Mutating a nanobody against a HicB-like antitoxin

The starting design was a nanobody of 125 residues, and it had no reliably predicted way of sitting on its target. That target was a HicB-like antitoxin domain-containing protein from Chloroflexota, of which the sequence here may be a single domain. All the structures and binding outcomes that follow came out of a computer model, and none was measured.

The target sequence: MKYTIIIEKGRESGYVAYAPALKGCVSQGKTKTEALKNIKEAMEAYIEALLEDGLPVPTDVGKDTVELEVAAK

The starting nanobody: EVQLLESGGGEVQPGGSLRLSCAASGFTFSSYAMSWYRQAPGKQREWVSTISSDGSTYYAESVKGRFTISRDNAKNTLYLQMSSLRAEDTAVYYCAKARSPALYFSPNPIVYGYWGQGTLVTVKP

Predicted starting complex, target first:
Amino acid sequence: MKYTIIIEKGRESGYVAYAPALKGCVSQGKTKTEALKNIKEAMEAYIEALLEDGLPVPTDVGKDTVELEVAAK
Amino acid sequence: EVQLLESGGGEVQPGGSLRLSCAASGFTFSSYAMSWYRQAPGKQREWVSTISSDGSTYYAESVKGRFTISRDNAKNTLYLQMSSLRAEDTAVYYCAKARSPALYFSPNPIVYGYWGQGTLVTVKP
């Protein structure tokens, strides 16, 4: 199962990663690679918790991302 | 085994202050994000605040500027300093431990696998 991940610079240093489809699933790392490793582990724990509670698992199925250029003044 | 024990609740006048504590045992406290939740009578459990393993803090809009979350990793204790208390802050307050050390921050209760029994805070009308 695949998810879109957003990686941002952290407030002090390092990186924060999160999955938009999994609300509240956030990790960090000192490098982008570490943040990706940690968000994967956090997502697995999140999904396991949803399954244990009998809740639906959100997915990115049927979702696309696109870039649009807009004029800004 | 994981144990979370809240204390410090009680009755206060509006505008008063309280400090809640959560004594934690059975896990490596410093590695996990910890949260406070509250539940008023007849309402759903509401996220109050989170402190991540690196000490970064997050607050619900309703408590920003009035509540301060902190942790003492040497004592395995989570704190919530509450000030400028209002009647709507009346609730049972719960300490919650994240399921995984990879979970840095979440207001979503699904990510918390262990909960204390709660401590009652009553702000008189």
């Amino acid at each position: 199962m695949k998810y879109t991940i957003i990686i941002e610079k952290g407030r002090e240093s390092g990186y924060v990663a999160y999955a938009p489809a999994l609300k509240g699933c956030v990790s960090q790392g000192k490098t982008k690679t570490e943040a990706l490793k940690n968000i994967k582990e956090a997502m697995e724990a999140y999904i396991e918790a949803l399954l244990e509670d009998g809740l639906p698992v959100p997915t990115d199925v049927g979702k696309d991302t696109v870039e649009l250029e807009v004029a800004a003044k | 085994e994981v144990q979370l024990l809240e204390s410090g609740g009680g009755e206060v006048q509006p505008g008063g202050s309280l400090r809640l504590s959560c004594a934690a045992s059975g896990f490596t406290f410093s590695s996990y994000a910890m949260s406070w939740y509250r539940q008023a009578p007849g309402k759903q459990r509401e996220w109050v605040s989170t402190i991540s393993s690196d000490g970064s803090t997050y607050y619900a809009e309703s408590v920003k500027g009035r509540f301060t979350i902190s942790r003492d990793n040497a004592k395995n204790t989570l704190y919530l300093q509450m000030s400028s208390l209002r009647a709507e802050d009346t609730a049972v307050y719960y300490c919650a431990k994240a399921r995984s050390p990879a979970l840095y921050f979440s207001p979503n209760p699904i990510v918390y696998g262990y909960w204390g029994q709660g401590t009652l805070v009553t702000v008189k009308p």

Residues are numbered sequentially along each chain, with no antibody numbering scheme. In each round, mutations were made in the best binder so far, which we will call the parent.

The first round combined p.Tyr58Leu in CDR2 with p.Arg99His and p.Ile110Leu in CDR3. With the parent's placement unsettled, the old residues had no known partners. Predicted affinity fell, and the parent stayed. The variant could not be placed with confidence either, so there were no contacts to explain the result.

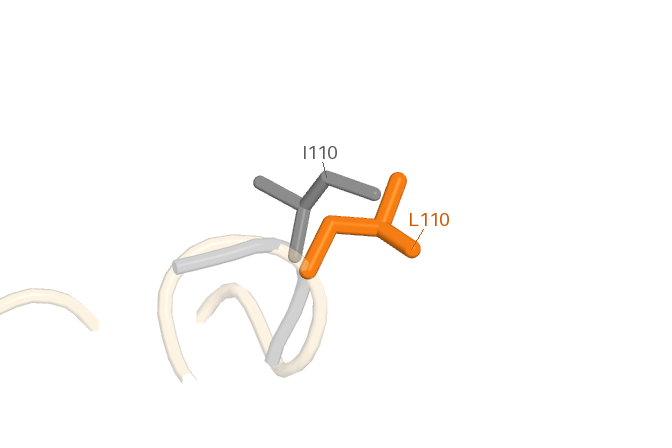
The site of p.Ile110Leu, with the old binder laid onto the new pose, the old side chain gray and the new one orange; target residues, blue in other close-ups, are too distant to appear. These views use one predicted model apiece and draw its polar contacts as dashes; the text follows the consensus of the predictions, so the two can differ.

Round two changed a short stretch of CDR3 with p.Tyr104Pro, p.Ser106Ala and p.Pro107Gly, again at residues without assignable contacts. This set was expected to hurt and was dropped. The binding mode remained uncertain. Moving a proline and adding a glycine may have reshaped the loop, but no mutation could be singled out.

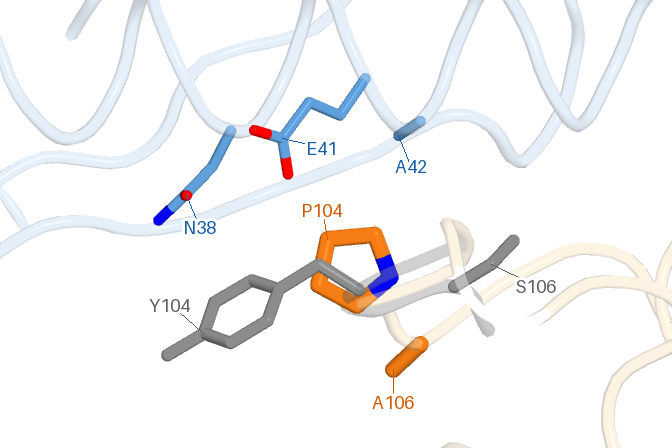
Mutations p.Tyr104Pro and p.Ser106Ala near target Asn38, Glu41 and Ala42, with the old binder laid onto the new pose.

Round three made one CDR3 mutation, p.Asn108Glu, exchanging a neutral amide with no known partner for a longer, negatively charged side chain. Predicted affinity rose, and the variant became the parent. The nanobody now had a credible placement, with its Glu108 against target Lys23 and Gly24. A carboxylate is a natural neighbour for a lysine, so charge attraction may have helped settle CDR3 beside this target loop.

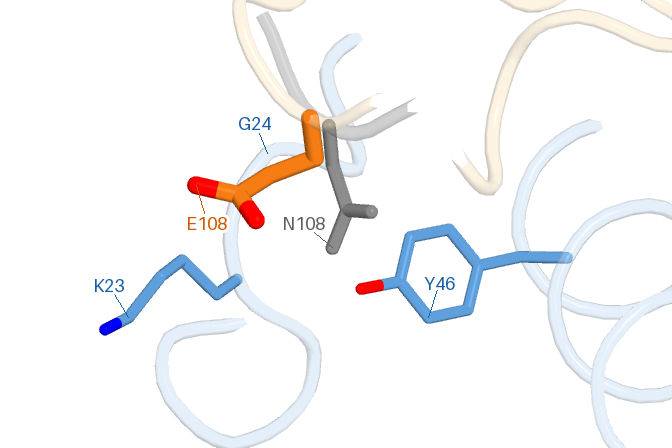
Mutation p.Asn108Glu with target Lys23, Gly24 and Tyr46.

Next came p.Ala102Leu. In the parent, this alanine hydrogen-bonded through its backbone to Ser27 on a target strand and rested against Glu41 and Ala42 on a target helix. The mutation was predicted to be harmful, so alanine stayed. With leucine, the complex lost its clear arrangement. Probably the space between strand and helix suited a methyl group and was too tight for a larger, branched side chain.

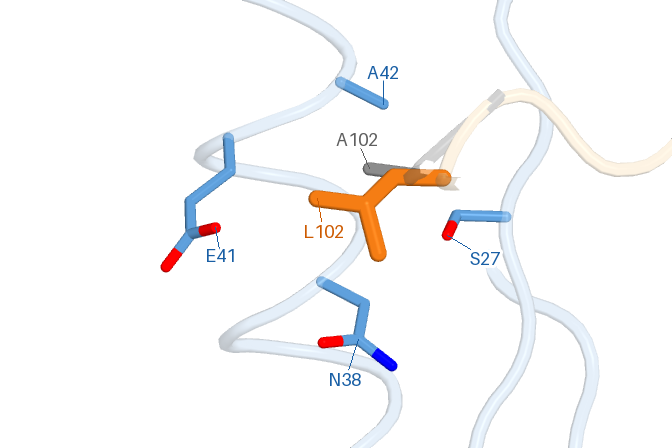
Mutation p.Ala102Leu among target Ser27, Asn38, Glu41 and Ala42.

Round five tried p.Ser106His. The serine lay against target Gly24 and formed a hydrogen bond to its backbone. Predicted affinity fell sharply, and the variant was discarded. It gave no trustworthy placement. A small hydroxyl can get very near a backbone, and a bulky imidazole ring probably could not reproduce that bond without pushing the chains apart.

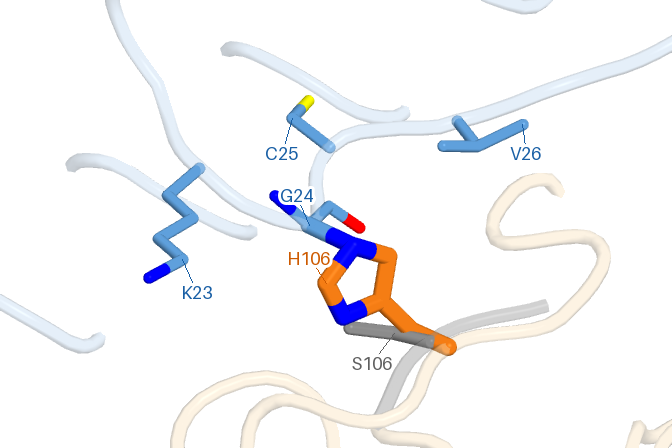
Mutation p.Ser106His beside target Lys23, Gly24, Cys25 and Val26.

In round six, p.Ile110Val removed a single carbon from a side chain that sat on a hydrophobic patch of the target helix, made of Tyr46, Ala49 and Leu50. The variant was expected to be a weaker binder and was not kept. Valine still reached the same residues. The likely difference was how fully it covered them, since a shorter side chain can keep its neighbours while burying less of their surface.

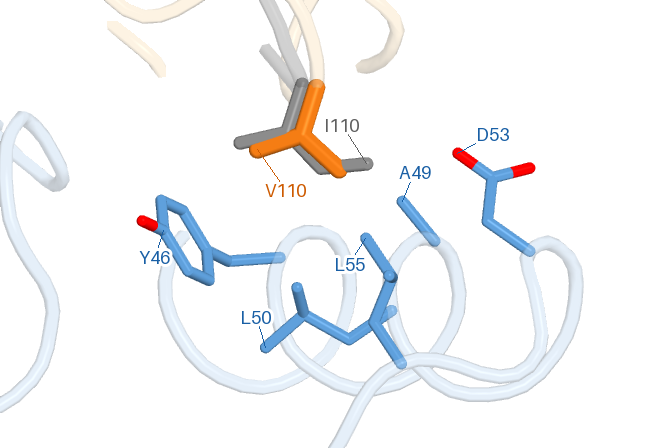
Mutation p.Ile110Val facing target Tyr46, Ala49, Leu50, Asp53 and Leu55.

Round seven introduced p.Tyr104Asp. The tyrosine lay along the target strand at Val26, Ser27 and Gln28, with a hydrogen bond joining its backbone to that of Val26. Predicted affinity decreased, leaving the parent in place. Aspartate kept the backbone bond, still touched target Ser27 and Gln28, and even added a hydrogen bond to Gln28, but it no longer packed against Val26. Apparently the new polar contact did not repay the loss of the ring.

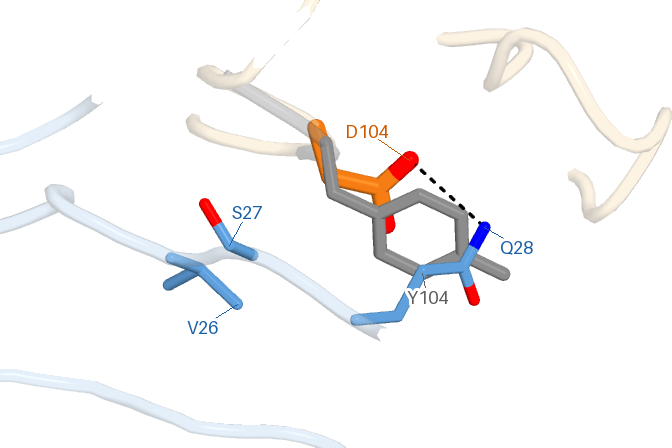
Mutation p.Tyr104Asp along target Val26, Ser27 and Gln28.

Round eight brought together p.Arg99Gln, p.Phe105Met and p.Ser106Gly. The arginine leaned on target Ala49 and formed a salt bridge with target Glu52. The phenylalanine only grazed target Gly24 and Val26, while the serine held its bond to the Gly24 backbone. The combination was predicted to be very harmful and was rejected. No dependable arrangement emerged. Losing the positive charge and the hydroxyl could both have mattered, though the three effects could not be separated.

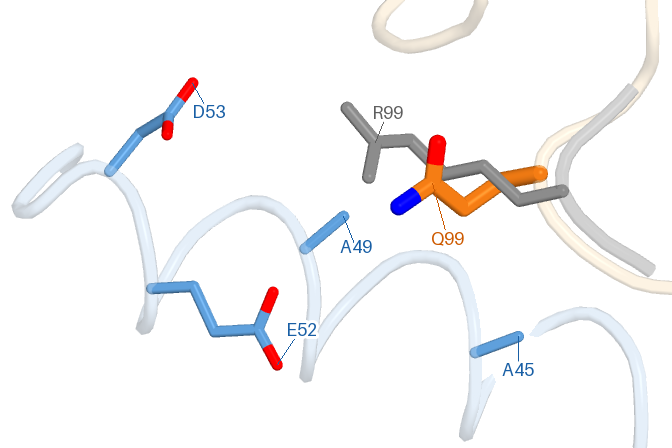
Mutation p.Arg99Gln near target Ala45, Ala49, Glu52 and Asp53.

In round nine, p.Arg99Pro alone replaced that same arginine, the partner of target Ala49 and Glu52. There was a large fall in predicted affinity, and arginine was retained. The proline variant could not be positioned reliably. Proline cannot make a salt bridge and also restricts the backbone, so the cost might have come from charge, loop shape or both.

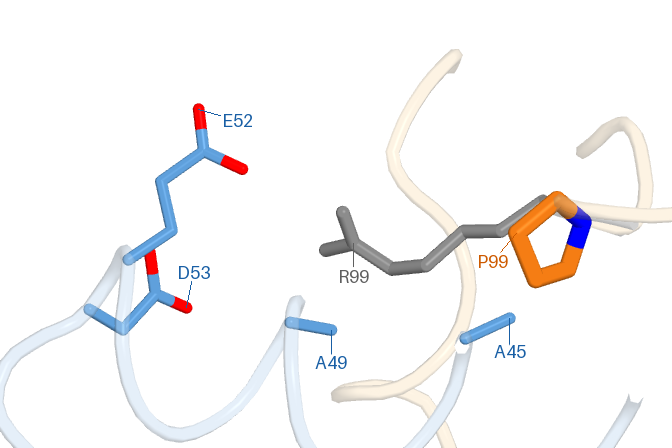
Mutation p.Arg99Pro with target Ala45, Ala49, Glu52 and Asp53.

Round ten applied p.Arg99Gly, p.Phe105Lys and p.Ser106Arg. These replaced, respectively, the binder's salt bridge partner for target Glu52, the ring skimming target Gly24 and Val26, and the hydroxyl at the Gly24 backbone. The variant was expected to be a much weaker binder, and the parent stood. Again the placement became uncertain. Positive charges further along the loop seemed no substitute for what had been removed, and arginine at binder position 106 may have been too bulky, as suspected for histidine.

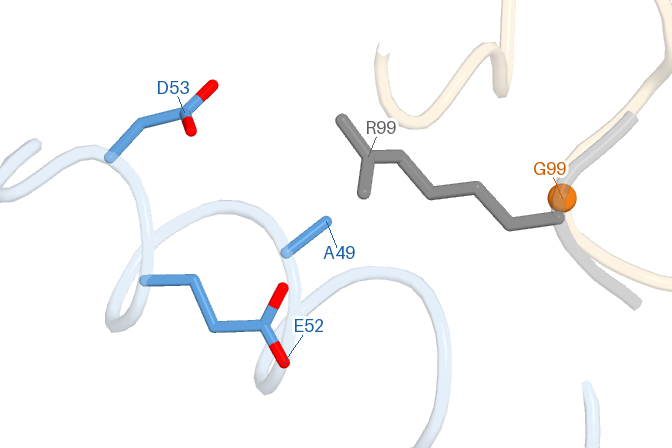
Mutation p.Arg99Gly near target Ala49, Glu52 and Asp53, with the variant laid onto the parent's pose.

Round eleven, p.Tyr104Gly, took away the whole side chain that lay across target Val26, Ser27 and Gln28. This was expected to hurt, and tyrosine stayed. The backbone bond to target Val26 survived, but the packing along the strand vanished, as did a contact between binder Tyr58 and target Arg11. Together with the aspartate result, this suggested that the ring contributed something beyond the backbone pairing.

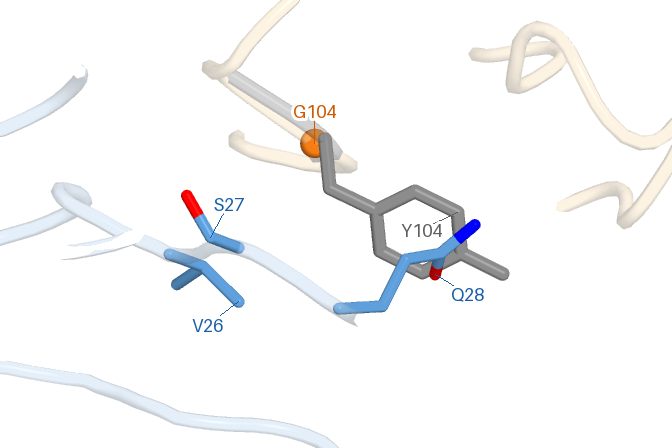
Mutation p.Tyr104Gly beside target Val26, Ser27 and Gln28.

Round twelve tested p.Phe105Trp, at a ring that made only glancing contact with target Gly24 and Val26. Predicted affinity increased, and Trp105 joined Glu108 in the parent. Tryptophan touched the same residues just as lightly, so its own contacts did not explain the gain. Elsewhere, binder Ala102 picked up target Asn38, while binder Thr57 lost a backbone hydrogen bond to target Arg11. The larger ring may have shifted how the loops sat.

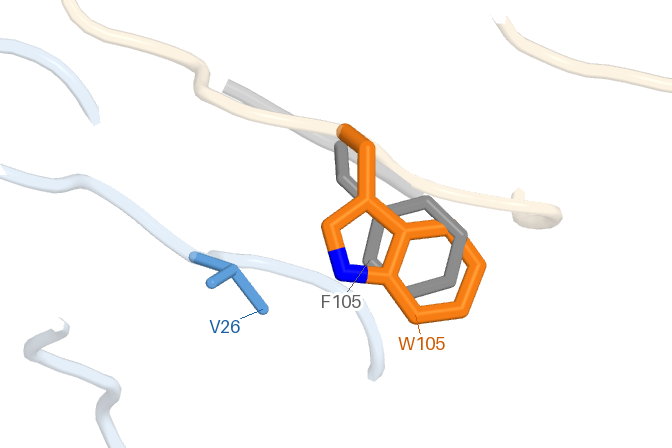
Mutation p.Phe105Trp next to target Val26.

Round thirteen combined p.Arg99Gly, p.Ser100Asp and p.Tyr104His. The arginine engaged target Ala49 and Glu52, the serine brushed target Glu41, Ala42 and Ala45, and the tyrosine followed the target strand. Predicted affinity decreased steeply, and none of the three was kept. The complex no longer had a well-defined geometry. Removing a positive charge and adding a negative one beside an acidic helix was plausibly unfavourable, although the smaller ring could also have contributed.

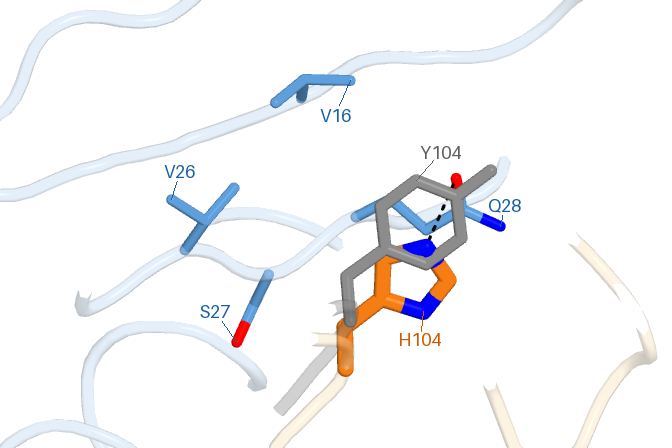
Mutation p.Tyr104His with target Val16, Val26, Ser27 and Gln28.

Round fourteen changed three neighbours, with p.Leu103Phe, p.Tyr104Ile and p.Trp105Tyr. The leucine loosely bordered target Gly24 through Ser27 and Ala42, the tyrosine covered target Val26 through Gln28, and the tryptophan skimmed target Gly24 and Val26. The set was expected to hurt badly and was discarded. Yet the contacts looked reasonable. Binder Phe103 nestled against target Cys25, Ala42, Ala45 and Tyr46, binder Ile104 kept the strand contacts and backbone bond, and binder Tyr105 stayed peripheral. Binder Ala102 did lose target Asn38, but the contacts hardly explained so large a fall. Earlier single mutations at binder positions 104 and 105 made those sites plausible suspects.

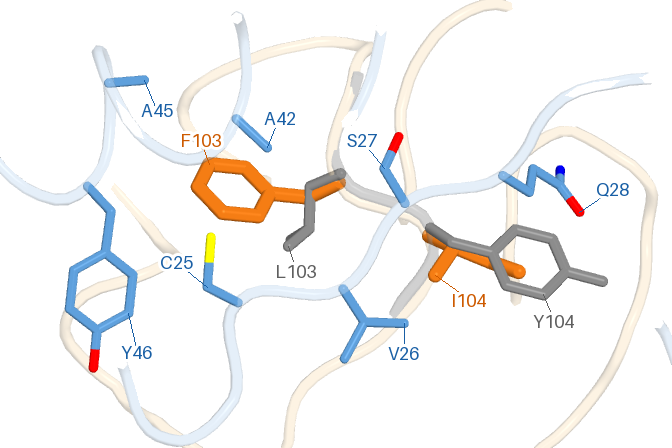
Mutations p.Tyr104Ile and p.Leu103Phe with target Cys25 through Gln28, Ala42, Ala45 and Tyr46.

Round fifteen made p.Trp105Leu, putting an aliphatic side chain where the indole lightly met target Gly24 and Val26. Predicted affinity fell, so tryptophan remained. Leucine kept just a faint contact with target Val26. With tryptophan now preferred over both phenylalanine and leucine, a large ring seemed useful here, perhaps by supporting the loop's shape.

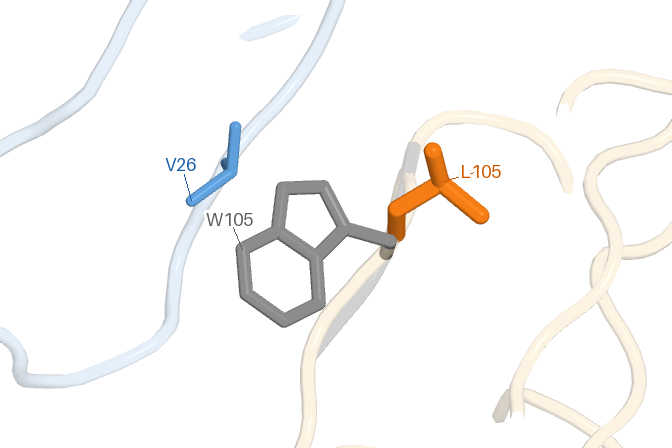
Mutation p.Trp105Leu next to target Val26.

Round sixteen turned to CDR2 with p.Tyr58Trp. In this parent, the tyrosine had no consistent contact with the target. The mutation was predicted to be helpful and was carried forward. Binder Trp58 lay against target Arg11, and binder Tyr104 gained a contact with target Val16. A broad, electron-rich indole makes a good surface for arginine's positive charge, so a cation–pi interaction was a plausible reason.

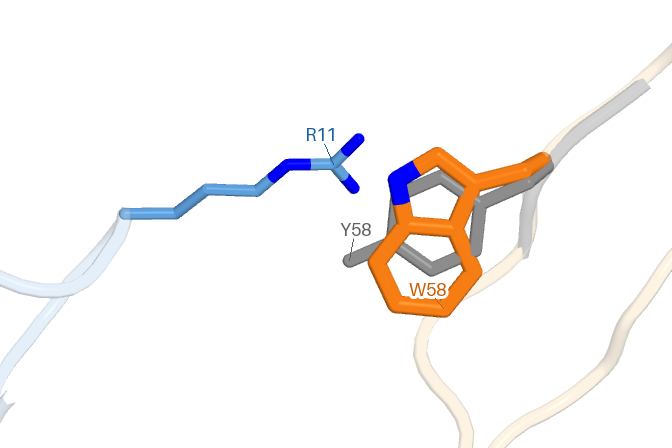
Mutation p.Tyr58Trp beside target Arg11.

Round seventeen joined p.Asp54Ile in CDR2 with p.Pro101Tyr and p.Leu103Phe in CDR3. The aspartate hydrogen-bonded to target Gln28, the proline just reached target Glu41, and the leucine sat loosely by target Gly24, Val26, Ser27 and Ala42. The variant was expected to be a stronger binder and became the parent. Its Ile54 gave up the hydrogen bond and only brushed target Gln28, but its Tyr101 made a new one to target Glu41. Its Phe103 fitted against target Cys25, Ala42, Ala45 and Tyr46. Filling that largely nonpolar hollow and bonding to the glutamate may have outweighed the loss. No single mutation could take the credit, particularly as Phe103 had made the same contacts in round fourteen, with different companions and the opposite outcome.

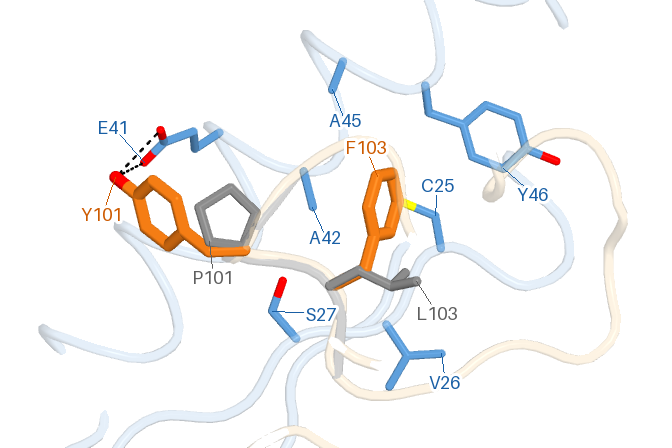
Mutations p.Leu103Phe and p.Pro101Tyr with target Cys25, Val26, Ser27, Glu41, Ala42, Ala45 and Tyr46.

That variant was the best design overall. It carried p.Asp54Ile, p.Tyr58Trp, p.Pro101Tyr, p.Leu103Phe, p.Phe105Trp and p.Asn108Glu, had a confidently modelled interface, and was predicted to bind far more strongly than the starting nanobody.

The final sequence: EVQLLESGGGEVQPGGSLRLSCAASGFTFSSYAMSWYRQAPGKQREWVSTISSIGSTWYAESVKGRFTISRDNAKNTLYLQMSSLRAEDTAVYYCAKARSYAFYWSPEPIVYGYWGQGTLVTVKP

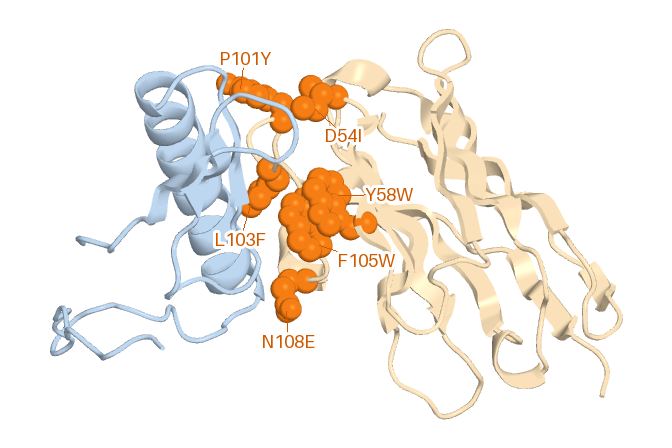
The whole final complex, with the target pale blue, the binder pale orange and the side chains that differ from the start as orange spheres.

So what did this target want from a binder? The predictions favoured a CDR3 that engaged its strand and helix together. On the strand side, that meant tyrosine at binder position 104, paired by its backbone with target Val26, and tryptophan beside it at 105, despite that ring's scant contact. At the adjoining target loop, it meant a small hydroxyl at binder position 106 for the Gly24 backbone and glutamate at 108, which ended in a salt bridge with target Lys23.

Along the helix, the predictions favoured a small binder residue at 102 and isoleucine at 110 on target Tyr46, Ala49 and Leu50, with binder Val111 also resting on Tyr46. Binder Tyr101 and Phe103 were supported only as part of a set with Ile54. Binder Arg99 was worth keeping, although in the final model it retained target Ala49 without the Glu52 salt bridge. In CDR2, the preference was for Trp58 against target Arg11, which was again bonded to the backbone of binder Thr57.

The changes to avoid, by these predictions, were bulk at binder positions 102 and 106, smaller side chains at 104, 105 and 110, and proline at 99, where every combination that removed the arginine also fared poorly.